# Side-chain substitutions in a nanobody against a YncE family protein

A glutamate set among largely hydrophobic strand residues distinguishes this site on a YncE family protein from *Mycolicibacterium hassiacum*. The binder is a nanobody, and numbering runs sequentially along each chain rather than following an antibody scheme.

Target sequence, possibly a single domain: MLVSISPDEEYFYLLRAGFAVEMATIDDGEPILGIIVPGAIPGALAAGPSGHVAYALSGEEQALYRLDFDNRTRDSLQLGVAPRRVVATDNYVFVGHDTQLSVVDVRSWTVISTLPLAAGTRDMALSADGSYLYVAGHQVVQVFSVADLVARVETEVAV

Starting nanobody: QVQLQESGGGLVQAGGSLRLSCAASGHISSDLIMGWFRQAPGKEREFVGAIIEIIGRTSYADSVKDRFTISRDNAKNTVYLEMNNLKPEDTAVYYCAASDSPVYPPKGLDNVDYWGQGTQVTVSS

Computed backbone of the complex, before any changes:
């Protein structure tokens, strides 16, 4: 969780807890670019499945950060609830909290759904093809179909 | 809007020391990266050193490494350049520089958003 490999396997992302995420070359381990993430949560780092994008969480800001190392941009999204872990697909970012799961649409850059979690989030993982999300909590692992999670898009349209 | 004001330049003999200051005012974010460039007569402006306070990192050009030290006083929004063992080739106008981008290189300072007016440093033989 301190290190994540880019999808092209040419770089890795290094989480500097409390401060930043740095991108470094795999072949010599030298950082080539960094993006500041104030209050970066230890163990909360996910590589996007394409490009050179990483996701990190800020505890003090209760925020999700999208870090684009190609375009040199940082975007934040307020979650309003203390986050714990993050995983990402091309279209969605999933953030585990103590009592809920947040579903973030990458294109709109908004939280499109939340679901209750009975046992919190100690860790999260996606299946290899991205079809299933596993949320490890206190003594239980909850399994979600990603398709079912995102099909809830119609339930809350802002007025 | 950040304004940068350098001070501390002057004439010093070779082997001597000098301390430059750069005070930042205006909208100062925690992401602000500050540093120093210099421009000798007839040469292009070159990077000297930078500090990224939030991560406690400093970087220096090879030509000044081990002789120059950069530090920051966050309470005063002021960055210092301590120059030791000065040589005549250090003679230049020294410019304070800043970037308010959250993106940083591991060395140097990219995409300078703000420049100071410059302060002259002259090192005599």

All structures and outcomes here are computed rather than measured, and real binding may differ. Each trial modifies the current lead, the best design so far.

## 1. P106K

In the nanobody's CDR3, P106 rests against target P31 and I32. With lysine here, predicted binding is improved, and the variant becomes the current lead. K106 forms a salt bridge with target E30, suggesting that positive charge suits this acidic loop.

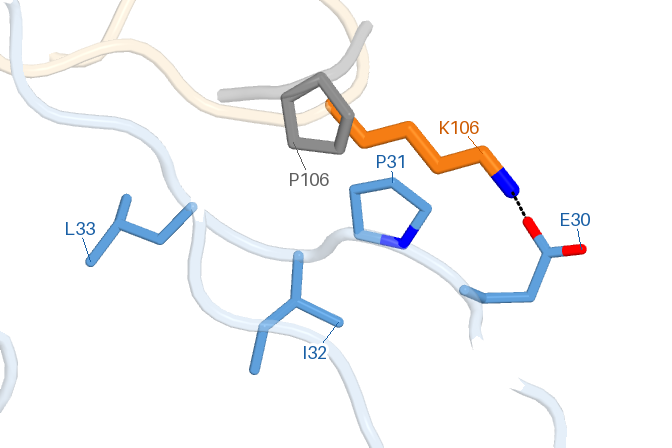
P106K, with the old side chain in gray, the new one in orange, and target E30, P31, I32 and L33 in blue. Each close-up shows one of several predicted models, with close polar atoms joined by dashes; some don't hold up in repeat predictions, and the text doesn't count them.

## 2. V103I

Isoleucine adds one carbon to CDR3 residue V103, which packs against target L33, I35 and R72. The variant ranks far worse and is discarded. No reliable binding pose emerges, so contacts cannot explain the loss.

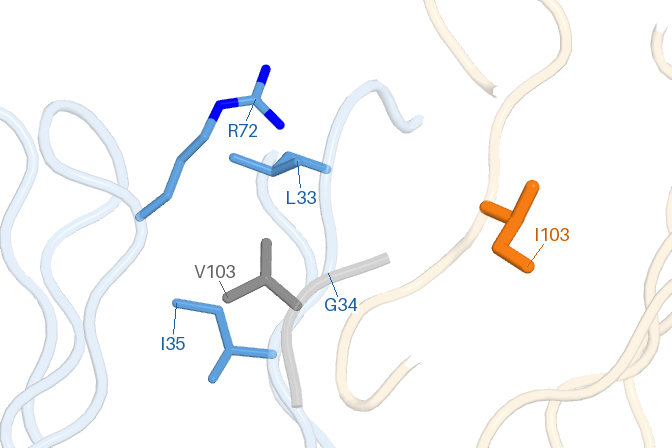
V103I, superimposed on the earlier pose, with target L33, G34, I35 and R72.

## 3. I52L

I52 in CDR2, which only grazes target I36, becomes its isomer leucine. The calculation disfavors the substitution, and isoleucine stays. L52 actually packs more fully against target I36, so the cost may lie in how its different branching fits within the nanobody.

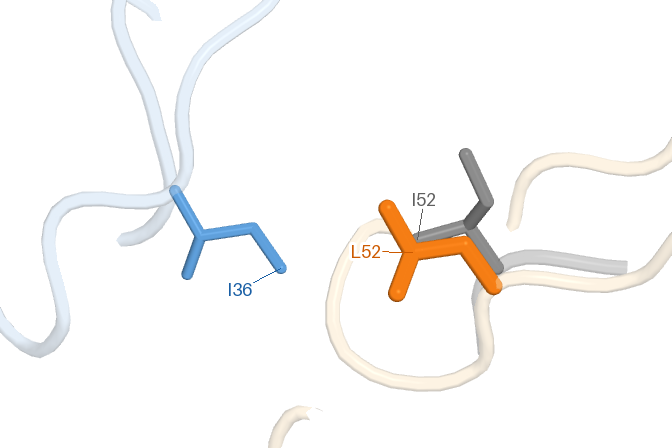
I52L beside target I36.

## 4. V103Y

Tyrosine replaces V103 and its compact contact with target L33, I35 and R72. Predicted binding is reduced, so valine remains. Y103 touches target I35, R72 and T73 and hydrogen-bonds to the backbone of R72 and R74, but leaves L33, while binder Y104 loses target I35. The rigid ring may be hard to accommodate despite its new bonds.

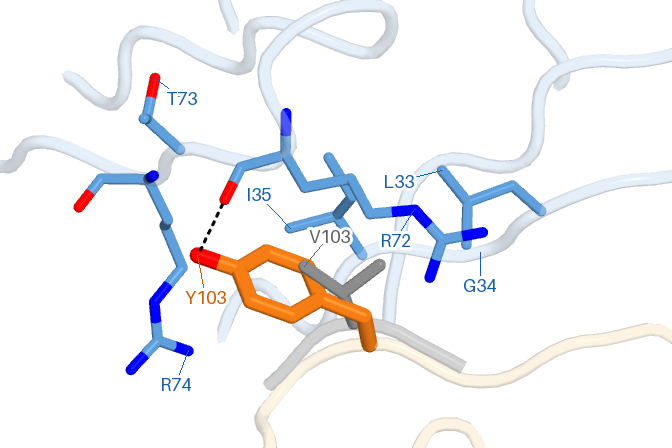
V103Y with target L33 to I35 and R72 to R74.

## 5. K106R

Binder K106, salt-bridged to target E30, becomes arginine. The substitution is predicted to be tolerated without gain, and the current lead keeps lysine. R106 only brushes target E30, P31 and I32, so nearby positive charge may suffice without a steady salt bridge.

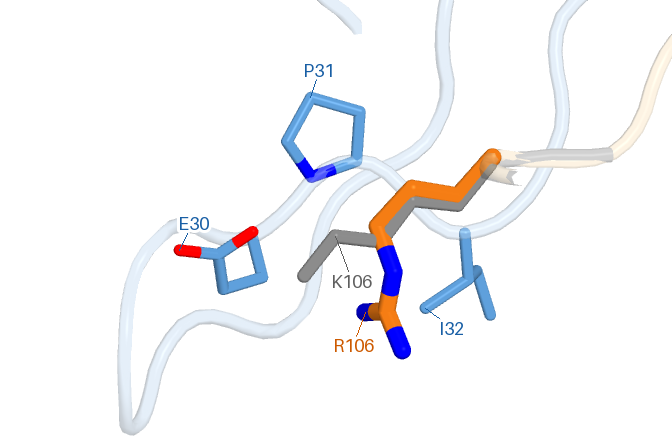
K106R near target E30, P31 and I32.

## 6. R57S

R57 in CDR2 pairs with target E22 while lying near the like charge of target R16. Shortening it to serine is predicted to weaken binding, and the variant is dropped. S57 makes no stable target contact. The cost could reflect lost bulk at the interface edge rather than lost charge.

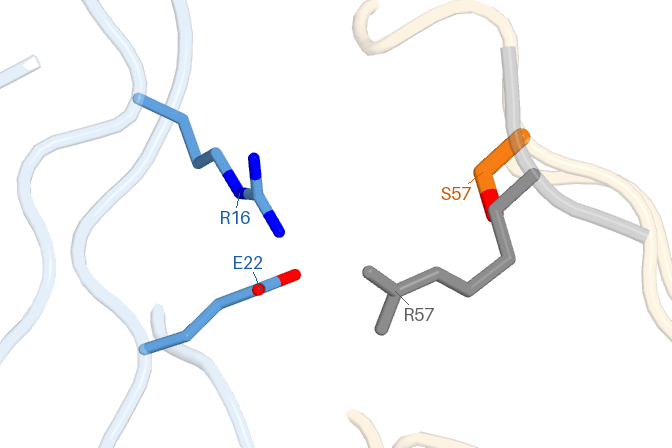
R57S with target R16 and E22.

## 7. V103Y + Y104W + P105N

Three consecutive CDR3 residues change. V103 contacts target L33, I35 and R72, and P105 skims target I32 and L33. Between them, Y104 lies over target A20, E22 and G34 to I36, hydrogen-bonding to E22 and pairing backbones with G34.

The combination is predicted to be severely damaging and is not kept. Y103 and W104 preserve their predecessors' contacts, N105 skims target I32, and binder I54 loses target F19. These modest differences hardly explain the result. Larger rings and the loss of proline may unsettle the loop, but their effects cannot be separated.

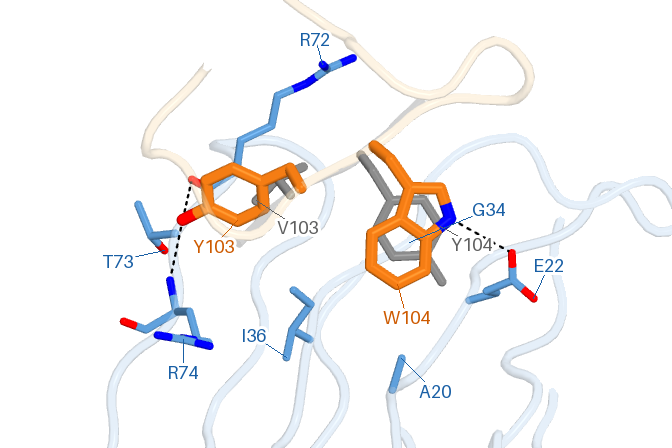
Y104W and V103Y with target A20, E22, G34, I36 and R72 to R74.

## 8. R57Y + V103T + K106P

This trial replaces R57 and K106, the partners of target E22 and E30, along with V103 beside target L33, I35 and R72. Predicted binding is essentially unchanged, and the current lead stands.

Y57 grazes target R16, T103 keeps valine's contacts, and P106 returns to target P31 and I32. Binder I54 trades target F19 for P38, and binder Y104 loses target I35. Threonine's resemblance to valine probably preserves local packing, although gains and losses may cancel.

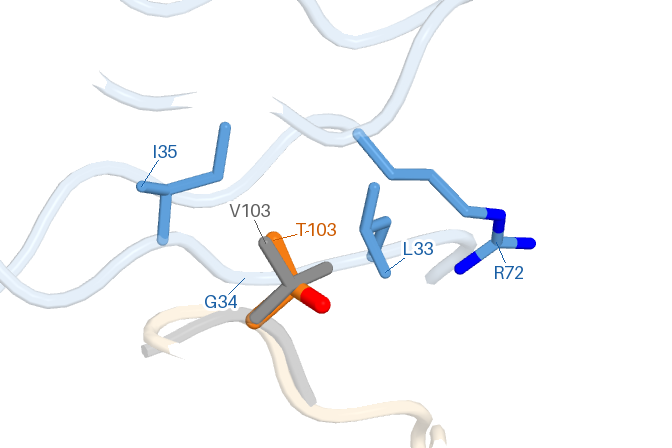
V103T against target L33, G34, I35 and R72.

## 9. P102F

P102 in CDR3 makes a backbone hydrogen bond with target I36 and leans on target R74. With phenylalanine in its place, the design ranks worse and is set aside.

F102 keeps both contacts and adds target I35 and T73. Binder I52 and Y104 gain target F19, and binder I55 gains target R16. However, binder D31 loses its salt bridge to target R74, and binder V103 and Y104 both leave target I35. The ring seems to gain contacts at its neighbors' expense.

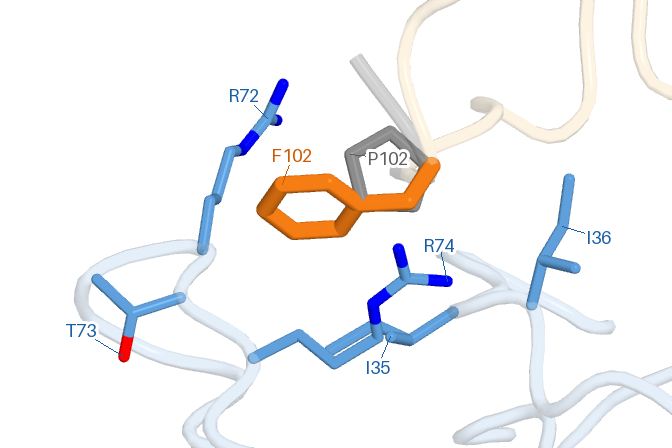
P102F with target I35, I36 and R72 to R74.

## 10. I33P + P102Y + Y104R

These substitutions affect CDR1 residue I33, which lightly touches target I36, and P102 and Y104, which pair backbones with target I36 and G34 respectively. The variant ranks about level with the current lead and does not replace it.

The pose, however, differs. Y102 takes over the former Y104 hydrogen bonds to target E22 and G34. R104 pairs backbones with target I32 and forms a salt bridge with E22 near R16, while P33 packs against target I36. The loop appears to slide along the strand, which may compensate by keeping a tyrosine at the glutamate.

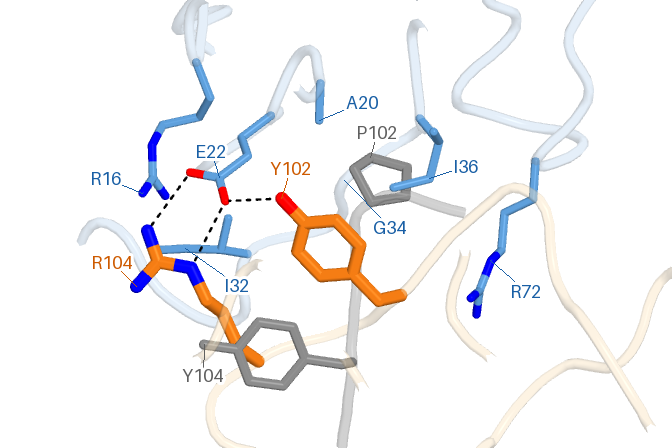
Y104R and P102Y, with the old binder superimposed on the new pose, near target residues including R16, E22, I32, G34 and I36.

## 11. Y104I

Isoleucine replaces Y104, which covers target A20, E22 and G34 to I36 and hydrogen-bonds to E22. This is predicted to be damaging, and tyrosine is retained. I104 keeps the backbone bond to target G34 and the packing on G34 and I36, but nothing more, and binder V103 loses target I35. A short, nonpolar side chain probably cannot replace the ring and its hydroxyl.

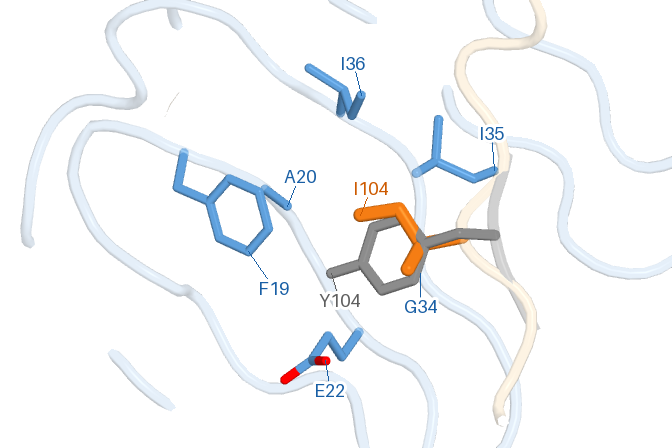
Y104I with target F19, A20, E22 and G34 to I36.

## 12. R57Y

Tyrosine now replaces R57 alone, at its position beside target E22 and R16. Predicted binding is about unchanged, so arginine stays. Y57 has no persistent target contact, which makes the salt bridge look dispensable. The contrast with serine suggests that size matters here, though the contacts do not show why.

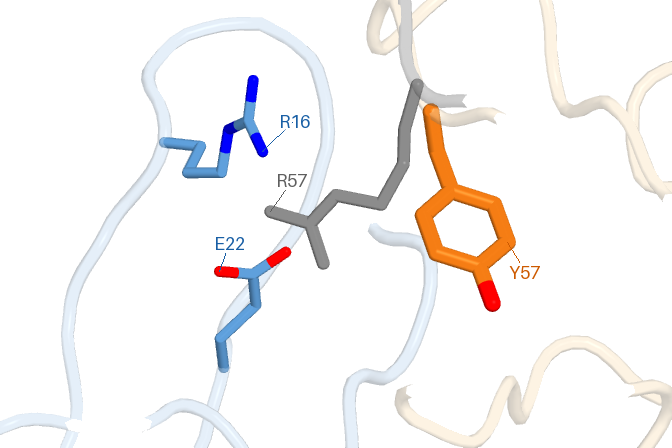
R57Y with target R16 and E22.

## 13. D110E

D110 in CDR3, salt-bridged to target R72, is lengthened to glutamate. The calculation favors this substitution, which joins K106 in the current lead. E110 keeps the same partner, and its extra methylene may let the charges meet with less strain.

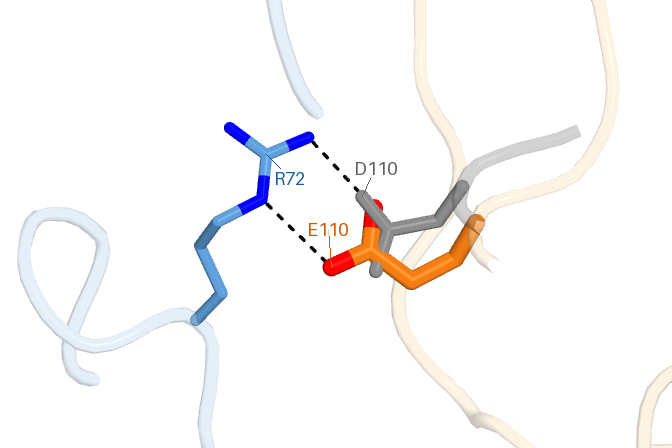
D110E beside target R72.

## 14. D31Y

In CDR1, D31 forms a salt bridge with target R74. Substituting tyrosine reduces predicted binding, and the current lead is kept. Y31 settles on target I36, while binder I33 loses its contact there. This packing apparently does not repay the lost charge pair.

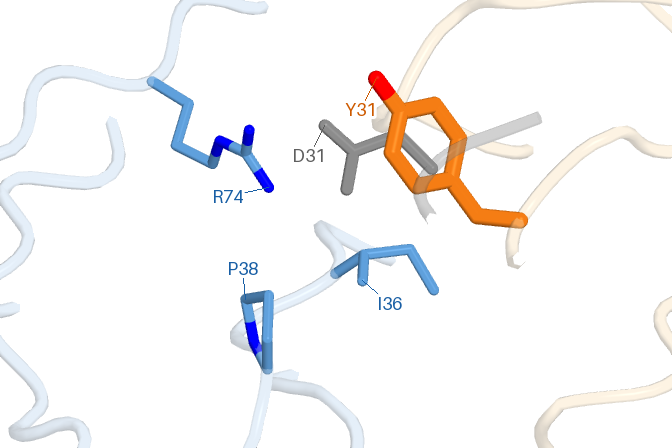
D31Y with target I36, P38 and R74.

## 15. D31Y + G56D + V103M

D31, the partner of target R74, changes together with CDR2 residue G56, which has no stable target contact, and V103, which touches target L33, I35 and R72. The combination is predicted to be advantageous and becomes the current lead.

Y31 now packs against target F19, I36 and P38 and hydrogen-bonds to target E60 and the G39 backbone. M103 touches target I35, R72 and T73, while D56 finds no steady partner. Binder I52 and Y104 gain target F19, although Y104 loses target I35 and binder I33 loses target I36.

Since D31Y alone ranks worse, the gain depends on one or both companions. They may permit a fuller seating of Y31, but neither is tested alone.

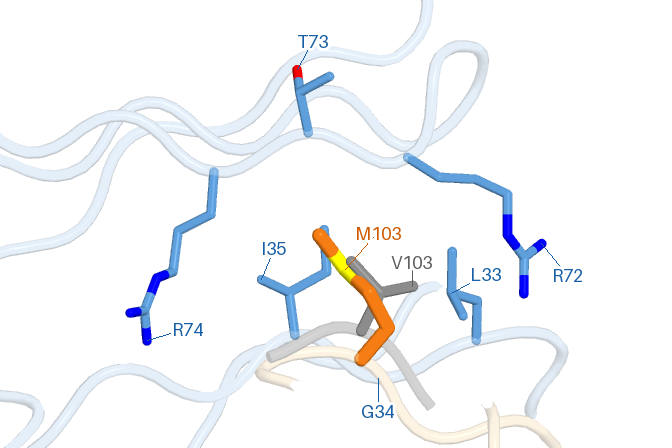
V103M with target L33 to I35 and R72 to R74.

## 16. Y104M

Methionine replaces Y104, which now touches target F19, A20, E22, G34 and I36. The substitution is predicted to weaken binding and is not adopted. M104 retains the backbone bond and contacts with target G34 and I36, but loses the rest, including the E22 hydrogen bond. Binder M103 gains target L33, whereas binder Y31 and I52 lose target E60 and F19 respectively. As with isoleucine, hydrophobicity alone seems insufficient.

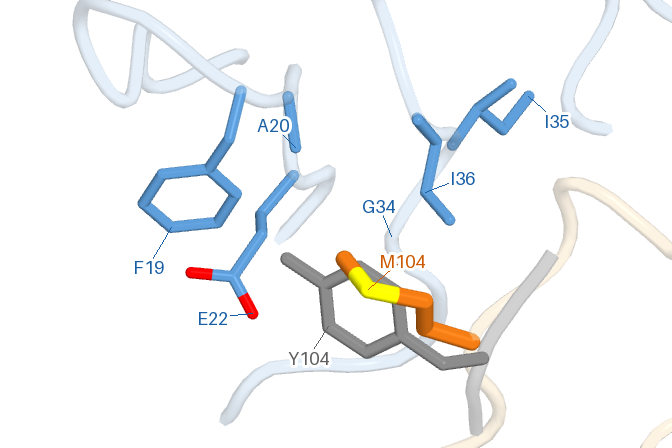
Y104M with target F19, A20, E22 and G34 to I36.

## The final design and what the predictions favor

The best design, from trial 15, carries D31Y + G56D + V103M + P106K + D110E. It ranks far better than the start, and its interface is predicted with confidence.

Final nanobody: QVQLQESGGGLVQAGGSLRLSCAASGHISSYLIMGWFRQAPGKEREFVGAIIEIIDRTSYADSVKDRFTISRDNAKNTVYLEMNNLKPEDTAVYYCAASDSPMYPKKGLENVDYWGQGTQVTVSS

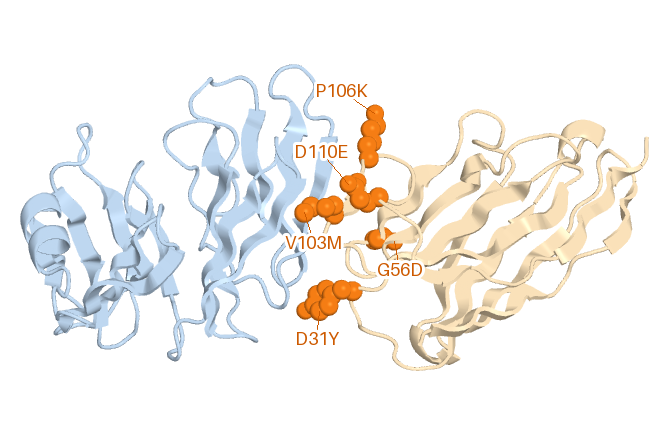
The final complex, with the target in pale blue, the binder in pale orange, and side chains that differ from the start as orange spheres.

The predictions favor a CDR3 whose backbone pairs with a target strand, with binder P102, Y104 and K106 bonding to target I36, G34 and I32. A tyrosine should reach target E22, flanked by a positive residue at binder position 106 near target E30 and a glutamate at 110 facing target R72. Binder I52, I54 and I55 supply hydrophobic cover for target F19, and position 57 accepts arginine or tyrosine. Binder Y31 and M103 are favored as part of a set with D56.

The calculation disfavors aliphatic replacements for binder Y104, serine at 57, leucine at 52, phenylalanine at 102, isoleucine or tyrosine at 103, and D31Y alone. Several of these make new contacts, so each substitution is best judged by what the whole interface retains.